Designing a minibinder against a kielin/chordin-like protein

The target is a kielin/chordin-like protein from Apocrita, or possibly one domain of it. Its sequence is: MALLSNSFVAVIYAIIYFNSFASAEECDKTKCPGPLAYYKALDCKPIYQQTGDCCAYKYDCDHLKNQKNDKCYVNGHEYNIGDKLKDEDANPCDIGCSCRVGHDGIATFNCAVVDCFHGPIKPGCYLKNSPLNCCPGEEVCRKSSTMIYKDGEYFQIDDNDKNCVCQPEYKGENIEPFCASPKRPYCDPQFRHAGDVKNNCVPVYYSTQSPQSSCSVFSRCQNKNDTIIKNKQPKENTGDNSNDLKCNFGNMTLDLGDSLNQATDYNSVCVKCICEIPPVLTCQRLPDEECDITKHPPFHSQF

The site is a broad surface assembled from strands, loops and short helical stretches, with a mix of nonpolar, polar and charged side chains. The binder, 75 residues long, meets it mainly through its first strand and its helix. The starting sequence is: MEELLFREQEIRDGYVYDLFWYRDENGRYRIVVYRYPAEEGKPDNPEVLVDAENLSLFQAFQVFDKYYNIARYGQ

All structures and outcomes here come from computation, and none has been measured in an experiment. Each variant is made from the best design so far, called the incumbent, and compared with it.

1. Would the Y68V variant be predicted to bind better or worse than the starting design? Far worse. Tyr68, in the binder's helix, lies against target Phe218 and hydrogen-bonds to target Asn267. Valine has neither the reach nor the hydroxyl for this, and it is less suited to a helix. These are plausible causes, though the variant cannot be placed reliably on the target.

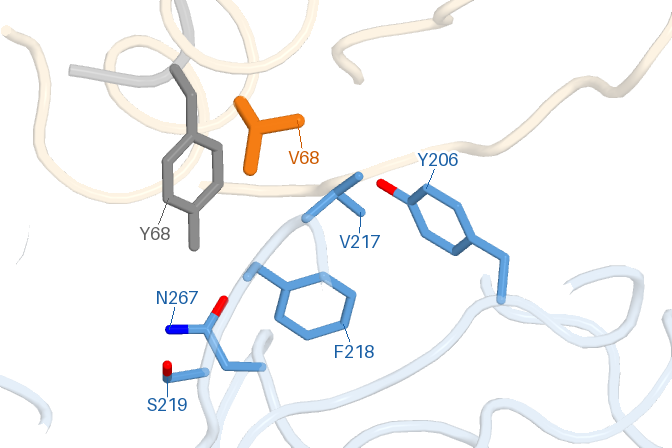
Y68V beside target Tyr206, Val217, Phe218, Ser219 and Asn267, with the old side chain gray, the new one orange and target residues blue. Dashes in these pictures mark polar contacts in a single prediction; some don't hold up in repeat predictions, and the text doesn't count them.

2. Would L5E be expected to mature affinity? No, predicted affinity falls sharply, and no dependable binding arrangement emerges. Leu5, in the binder's first strand, only grazes target Tyr206, so its contacts do not explain so large a loss. A charge here may disturb the strand or its surroundings.

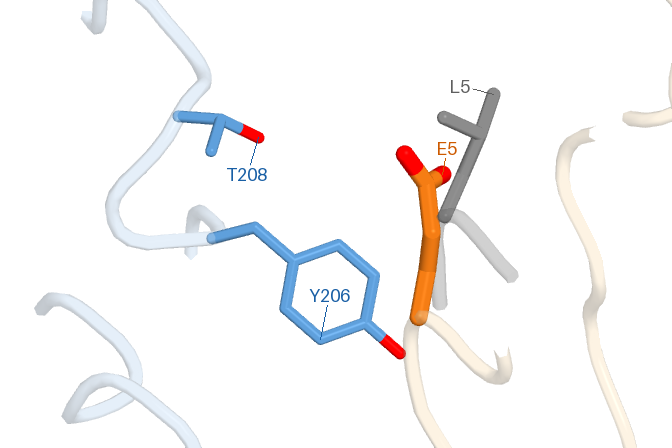
L5E, with target Tyr206 and Thr208.

3. Good or bad for predicted binding: F6V/Y73Q? Very bad. In the binder's first strand, Phe6 nestles against target Tyr206, Gln209 and Val217. In its helix, Tyr73 rests on target His103 and hydrogen-bonds to Asp196. With both rings removed, the binder's placement becomes uncertain, and this variant alone cannot apportion the blame.

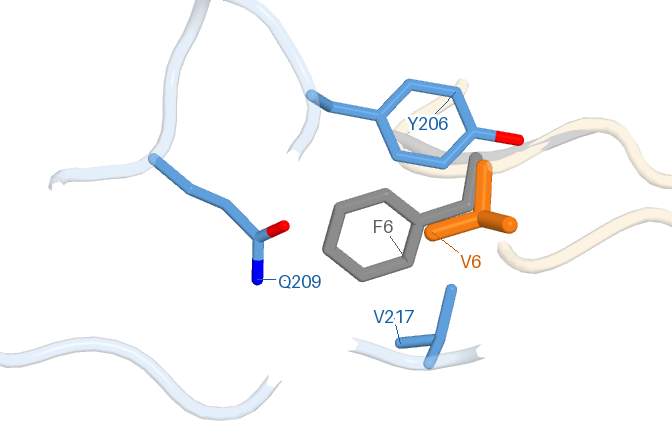
F6V, with the variant overlaid on the earlier design's pose, near target Tyr206, Gln209 and Val217.

4. Is F6V alone likely to harm binding? Yes, the predicted harm is large, again without a trustworthy pose. This edit therefore suffices for a severe loss, while the effect of Y73Q remains unknown. Valine is hydrophobic and suits a strand, but it is probably too short to cover target Tyr206, Gln209 and Val217 as the ring does.

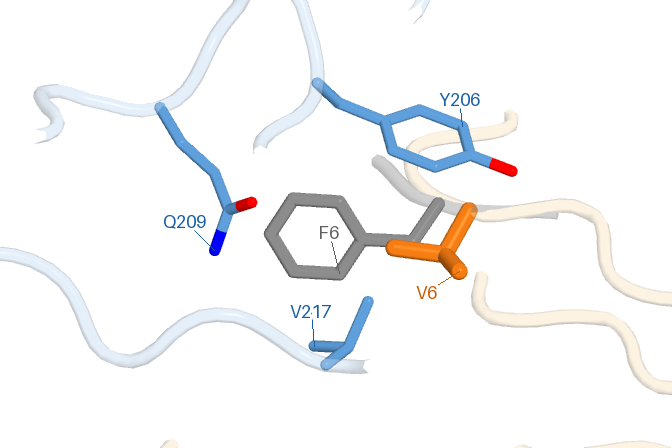
F6V among target Tyr206, Gln209 and Val217.

5. Should R7K be expected to bind better or worse than the incumbent? Far worse, with no convincing fit in the model. Arg7, in the binder's first strand, leans on target Ile293 and makes a backbone hydrogen bond to Tyr206. Lysine keeps the charge and could offer the same backbone bond, so arginine's longer reach or flat guanidinium group may be what matters.

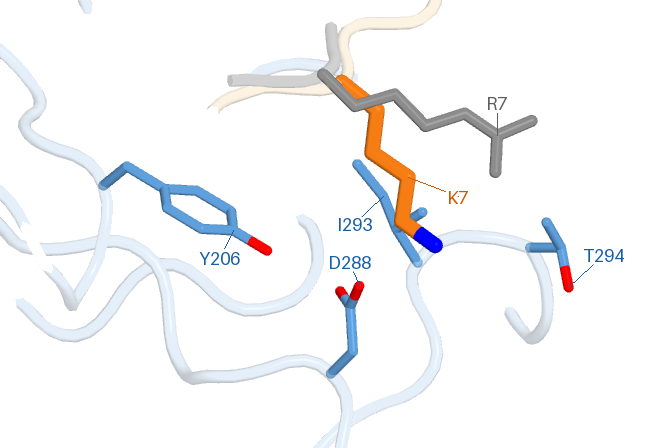
R7K, with target Tyr206, Asp288, Ile293 and Thr294.

6. Would Y68K count as an affinity-maturing edit in the model? No, it erodes predicted affinity. The lysine settles against target His193 instead of reproducing tyrosine's contacts with Phe218 and Asn267. The binder moves, losing its Glu8 salt bridge to target Arg285, its Glu10 hydrogen bond to target Asn267 and its Ser56 contact with target Tyr154. Taken with Y68V, this suggests that neither a small nonpolar group nor a long charged one replaces the phenol ring.

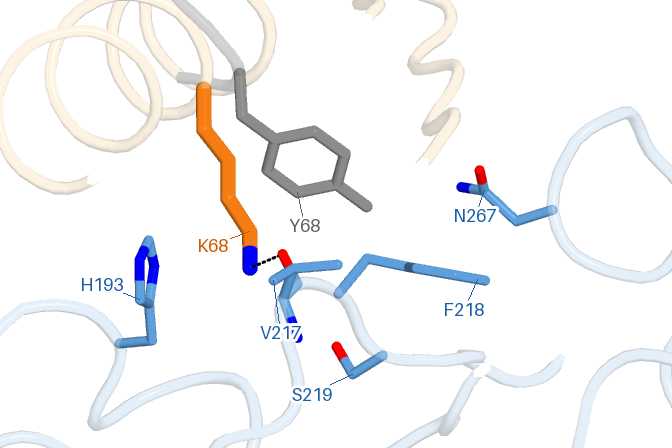
Y68K, with target His193, Val217, Phe218, Ser219 and Asn267.

7. Is F6L good or bad for modelled binding? Very bad, and the binder's position is left unresolved. Leucine is larger than valine, yet it too fails to stand in for binder Phe6. The patch around target Tyr206 and Val217 seems to need a broad, flat side chain, beyond mere hydrophobicity. The starting design remains the incumbent.

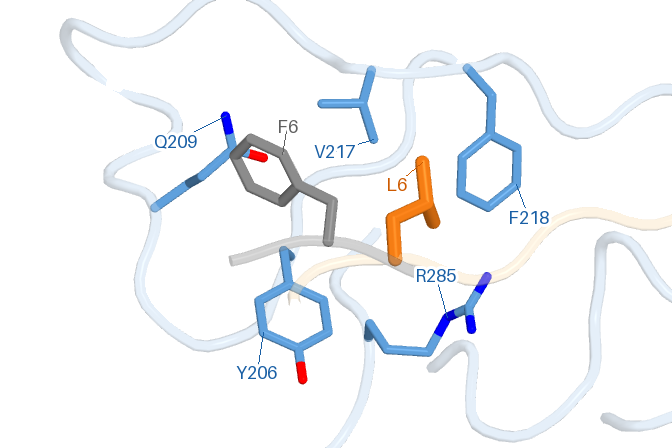
F6L, with target Tyr206, Gln209, Val217, Phe218 and Arg285.

8. Is E8H/N54G likely to harm binding? No, it is predicted to help, and it becomes the incumbent. In the binder's first strand, His8 gives up glutamate's salt bridge with target Arg285, keeps contact with Phe218 and adds Tyr266, aromatic neighbors that may suit a ring. In the fourth strand, Gly54 drops asparagine's contact with target His118. Binder Arg7 switches its backbone hydrogen bond from target Tyr206 to Arg285, and binder Arg72 gains a salt bridge with target Asp265, while some first-strand packing is lost. Neither edit can be credited separately.

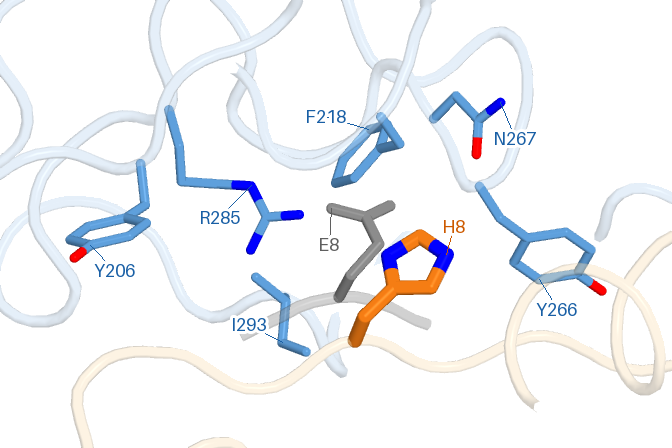
E8H, with target Tyr206, Phe218, Tyr266, Asn267, Arg285 and Ile293.

9. Would adding Q59H make predicted binding better or worse? Better, and the edit is carried forward. Gln59, in the binder's helix, hydrogen-bonds to the backbone of target Cys134. Histidine bonds to the backbone of target Val114 instead and fits against Cys93, Val114, Cys116 and Cys134. Its ring probably suits these cysteine-rich loops by combining a polar nitrogen with a flat packing surface. Binder Arg23 also gains a salt bridge with target Glu153.

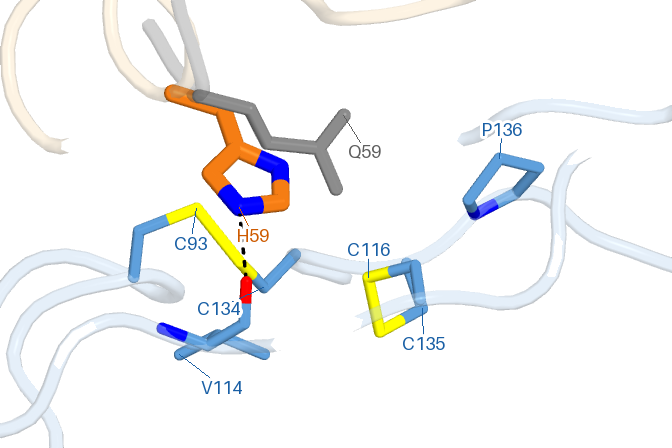
Q59H, with target Cys93, Val114, Cys116, Cys134, Cys135 and Pro136.

10. Would F6H be predicted to mature affinity? No, computed affinity declines. Histidine retains contact with target Tyr206, Val217 and Phe218 but misses Arg285, which the incumbent's Phe6 reaches. The backbone bond from binder Arg7 to target Arg285 also goes, as does packing of binder His8 on target Tyr266 and binder His59 on target Val114. A smaller, more polar ring appears to be an incomplete substitute.

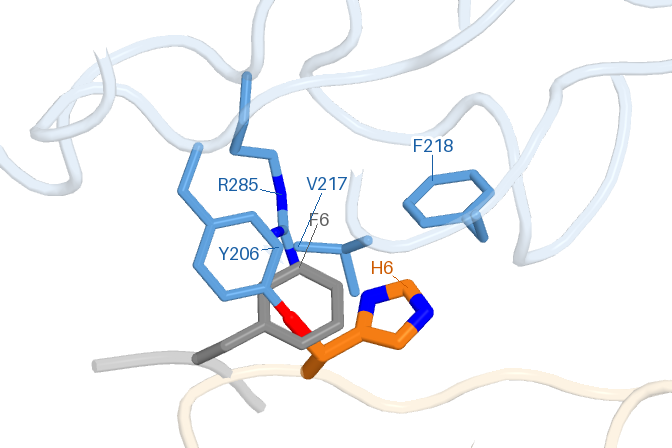
F6H, with target Tyr206, Val217, Phe218 and Arg285.

11. Good or bad for computed binding: K66R? Neither, so the incumbent stays. Both long, positive side chains extend from the binder's helix to lie on target Val113. Changes elsewhere may cancel out: binder Leu57 and Phe58 pick up target Gln156 and Asn160 respectively, while binder Phe6 loses some packing and binder Arg23 loses its salt bridge.

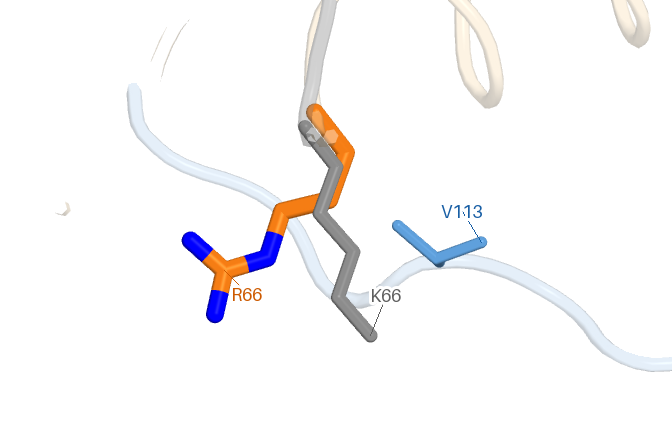
K66R beside target Val113.

12. Is F61Q likely to be harmful to binding? No, it is predicted to be beneficial, and it joins the incumbent. Phe61, in the binder's helix, contacts target Cys215 and Ser216, whereas glutamine lies against Arg192, a reasonable neighbor for a polar amide. The binder repositions, restoring contacts from its Phe6, Arg7 and Gln9 to target Gln209, Tyr206 and Tyr266 respectively, although its Leu5 and Phe6 give up others. The gain may owe as much to this reseating as to the glutamine's own contact.

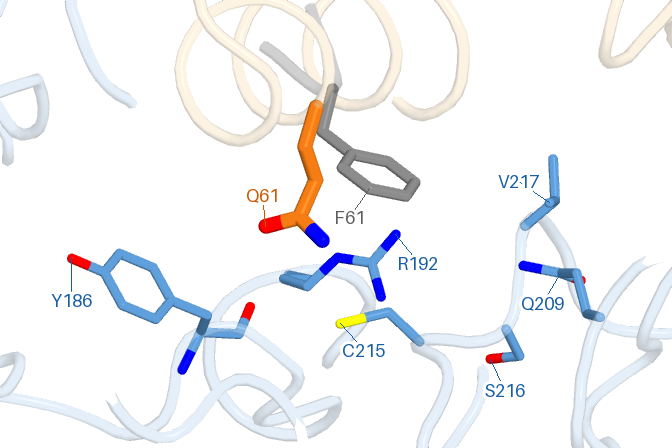
F61Q, with target Tyr186, Arg192, Gln209, Cys215, Ser216 and Val217.

13. Would R72G be expected to bind better or worse than the incumbent? Far worse, with no reliable placement predicted. Arg72, late in the binder's helix, forms a salt bridge with target Asp196 and a hydrogen bond to the backbone of Ser219. Glycine has no side chain to supply either, and its flexibility may also loosen the helix.

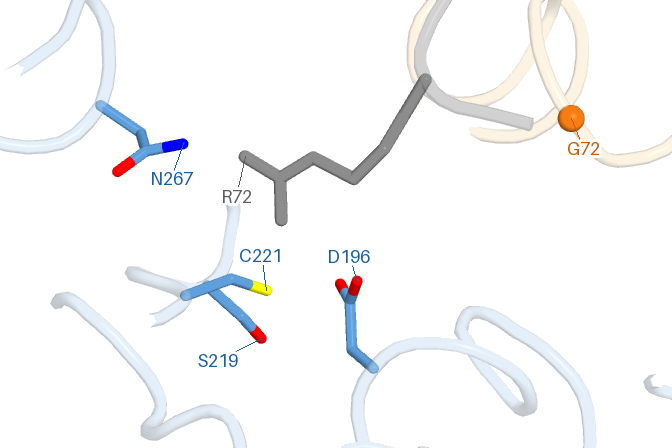
R72G, with the variant overlaid on the earlier design's pose, near target Asp196, Ser219, Cys221 and Asn267.

14. Would F58Y qualify as affinity-maturing in the model? No, predicted affinity stays about flat, and the edit is not kept. Either ring at this binder helix position sits against target Gln156, Asn163 and Tyr186. Tyrosine exchanges packing on target Asn160 for a hydrogen bond, while binder Asp65 loses packing on target His193. This polar patch seems to accept a hydroxyl without rewarding it.

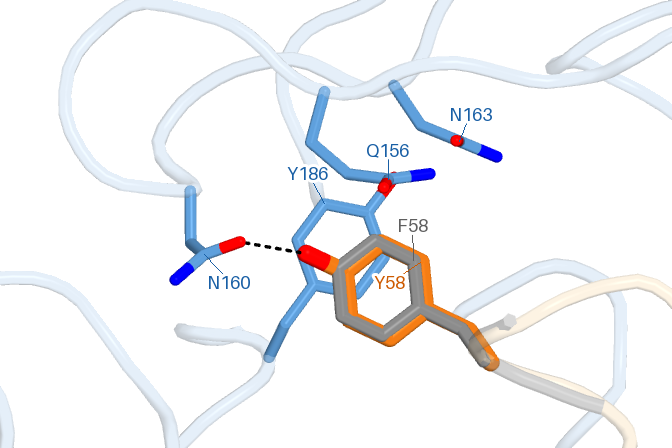
F58Y, with target Gln156, Asn160, Asn163 and Tyr186.

15. Is E10I/K66I good or bad for predicted binding? Bad. Binder position 10, in the first strand, only brushes the target before and after. The incumbent's Lys66 hydrogen-bonds to target Asn110 and the backbone of Cys111, whereas isoleucine offers only packing, against Cys111 and Val113. Losing those bonds is a plausible cause, but neither edit is tested alone.

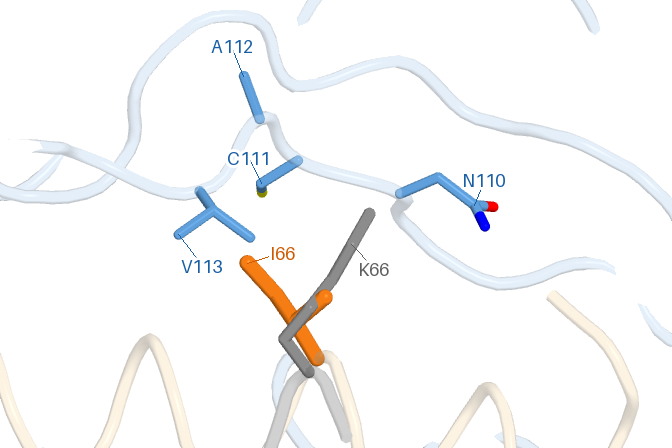
K66I, with target Asn110, Cys111, Ala112 and Val113.

16. Is R72V likely to hurt binding? Yes, the predicted loss is large. Valine makes no lasting contact with the target, forfeiting arginine's links to Asp196 and Ser219. The binder shifts, taking its Phe6 away from target Tyr206, Gln209 and Val217 and bringing its Glu3 near the similarly charged target Asp288. Since glycine also fares badly, arginine's reach and charge probably help hold the pose.

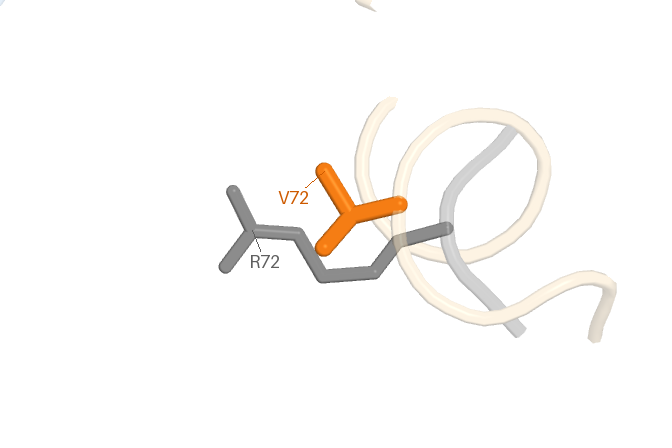
R72V, with the old binder overlaid on the new pose and no target residue near enough to draw.

17. Would F64I be predicted to bind better or worse than the incumbent? Far worse, leaving the binding arrangement uncertain. Phe64, in the binder's helix, presses on target Val217, which binder Phe6 also touches. Isoleucine remains nonpolar, but its shorter, branched shape probably fills this space poorly.

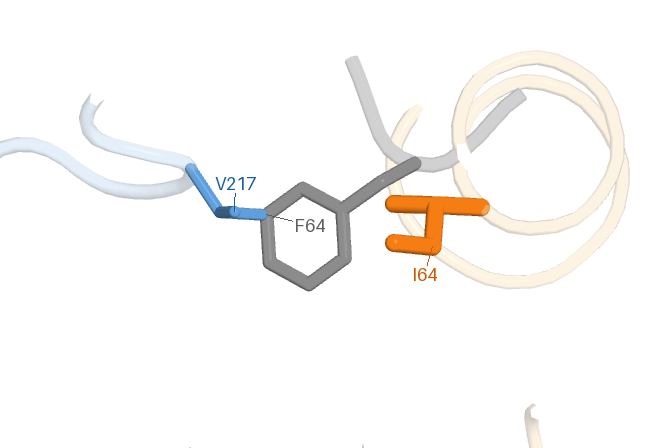
F64I beside target Val217.

The best design overall is E8H/N54G/Q59H/F61Q, predicted to bind far better than the start, with a confidently modelled interface. Its sequence is: MEELLFRHQEIRDGYVYDLFWYRDENGRYRIVVYRYPAEEGKPDNPEVLVDAEGLSLFHAQQVFDKYYNIARYGQ

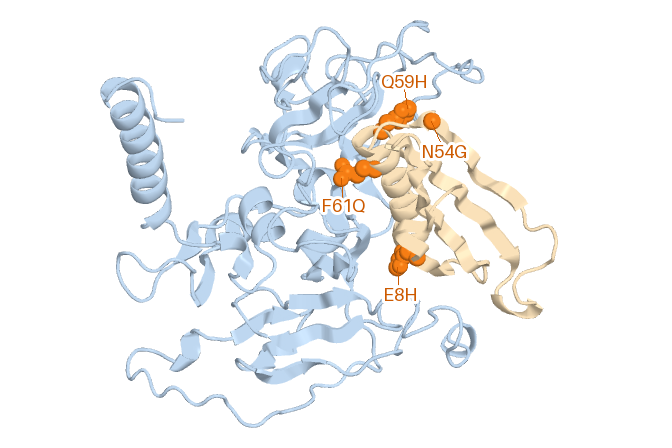
The whole final complex, with the target pale blue, the binder pale orange and side chains that differ from the start as orange spheres.

The predictions favor large aromatic side chains against the target strands bearing Tyr206, Val217 and Phe218, supplied by binder Phe6, Phe64 and Tyr68. They also favor arginine at binder position 7, beside target Ile293, and at 72, paired with target Asp196. In the binder's helix, histidine at 59 suits the target's cysteine-rich loops, and glutamine is preferred to phenylalanine at 61. Binder His8 and Gly54 are supported only as a pair.

There is some latitude at binder position 58, for phenylalanine or tyrosine, and at 66, for lysine or arginine. The predictions argue against shrinking the aromatics at 6, 64 and 68, shortening Arg72, putting glutamate at 5, or placing isoleucine at both 10 and 66. Even conservative-looking edits such as R7K and F6L carry large predicted costs, so side-chain shape deserves as much attention as charge and hydrophobicity.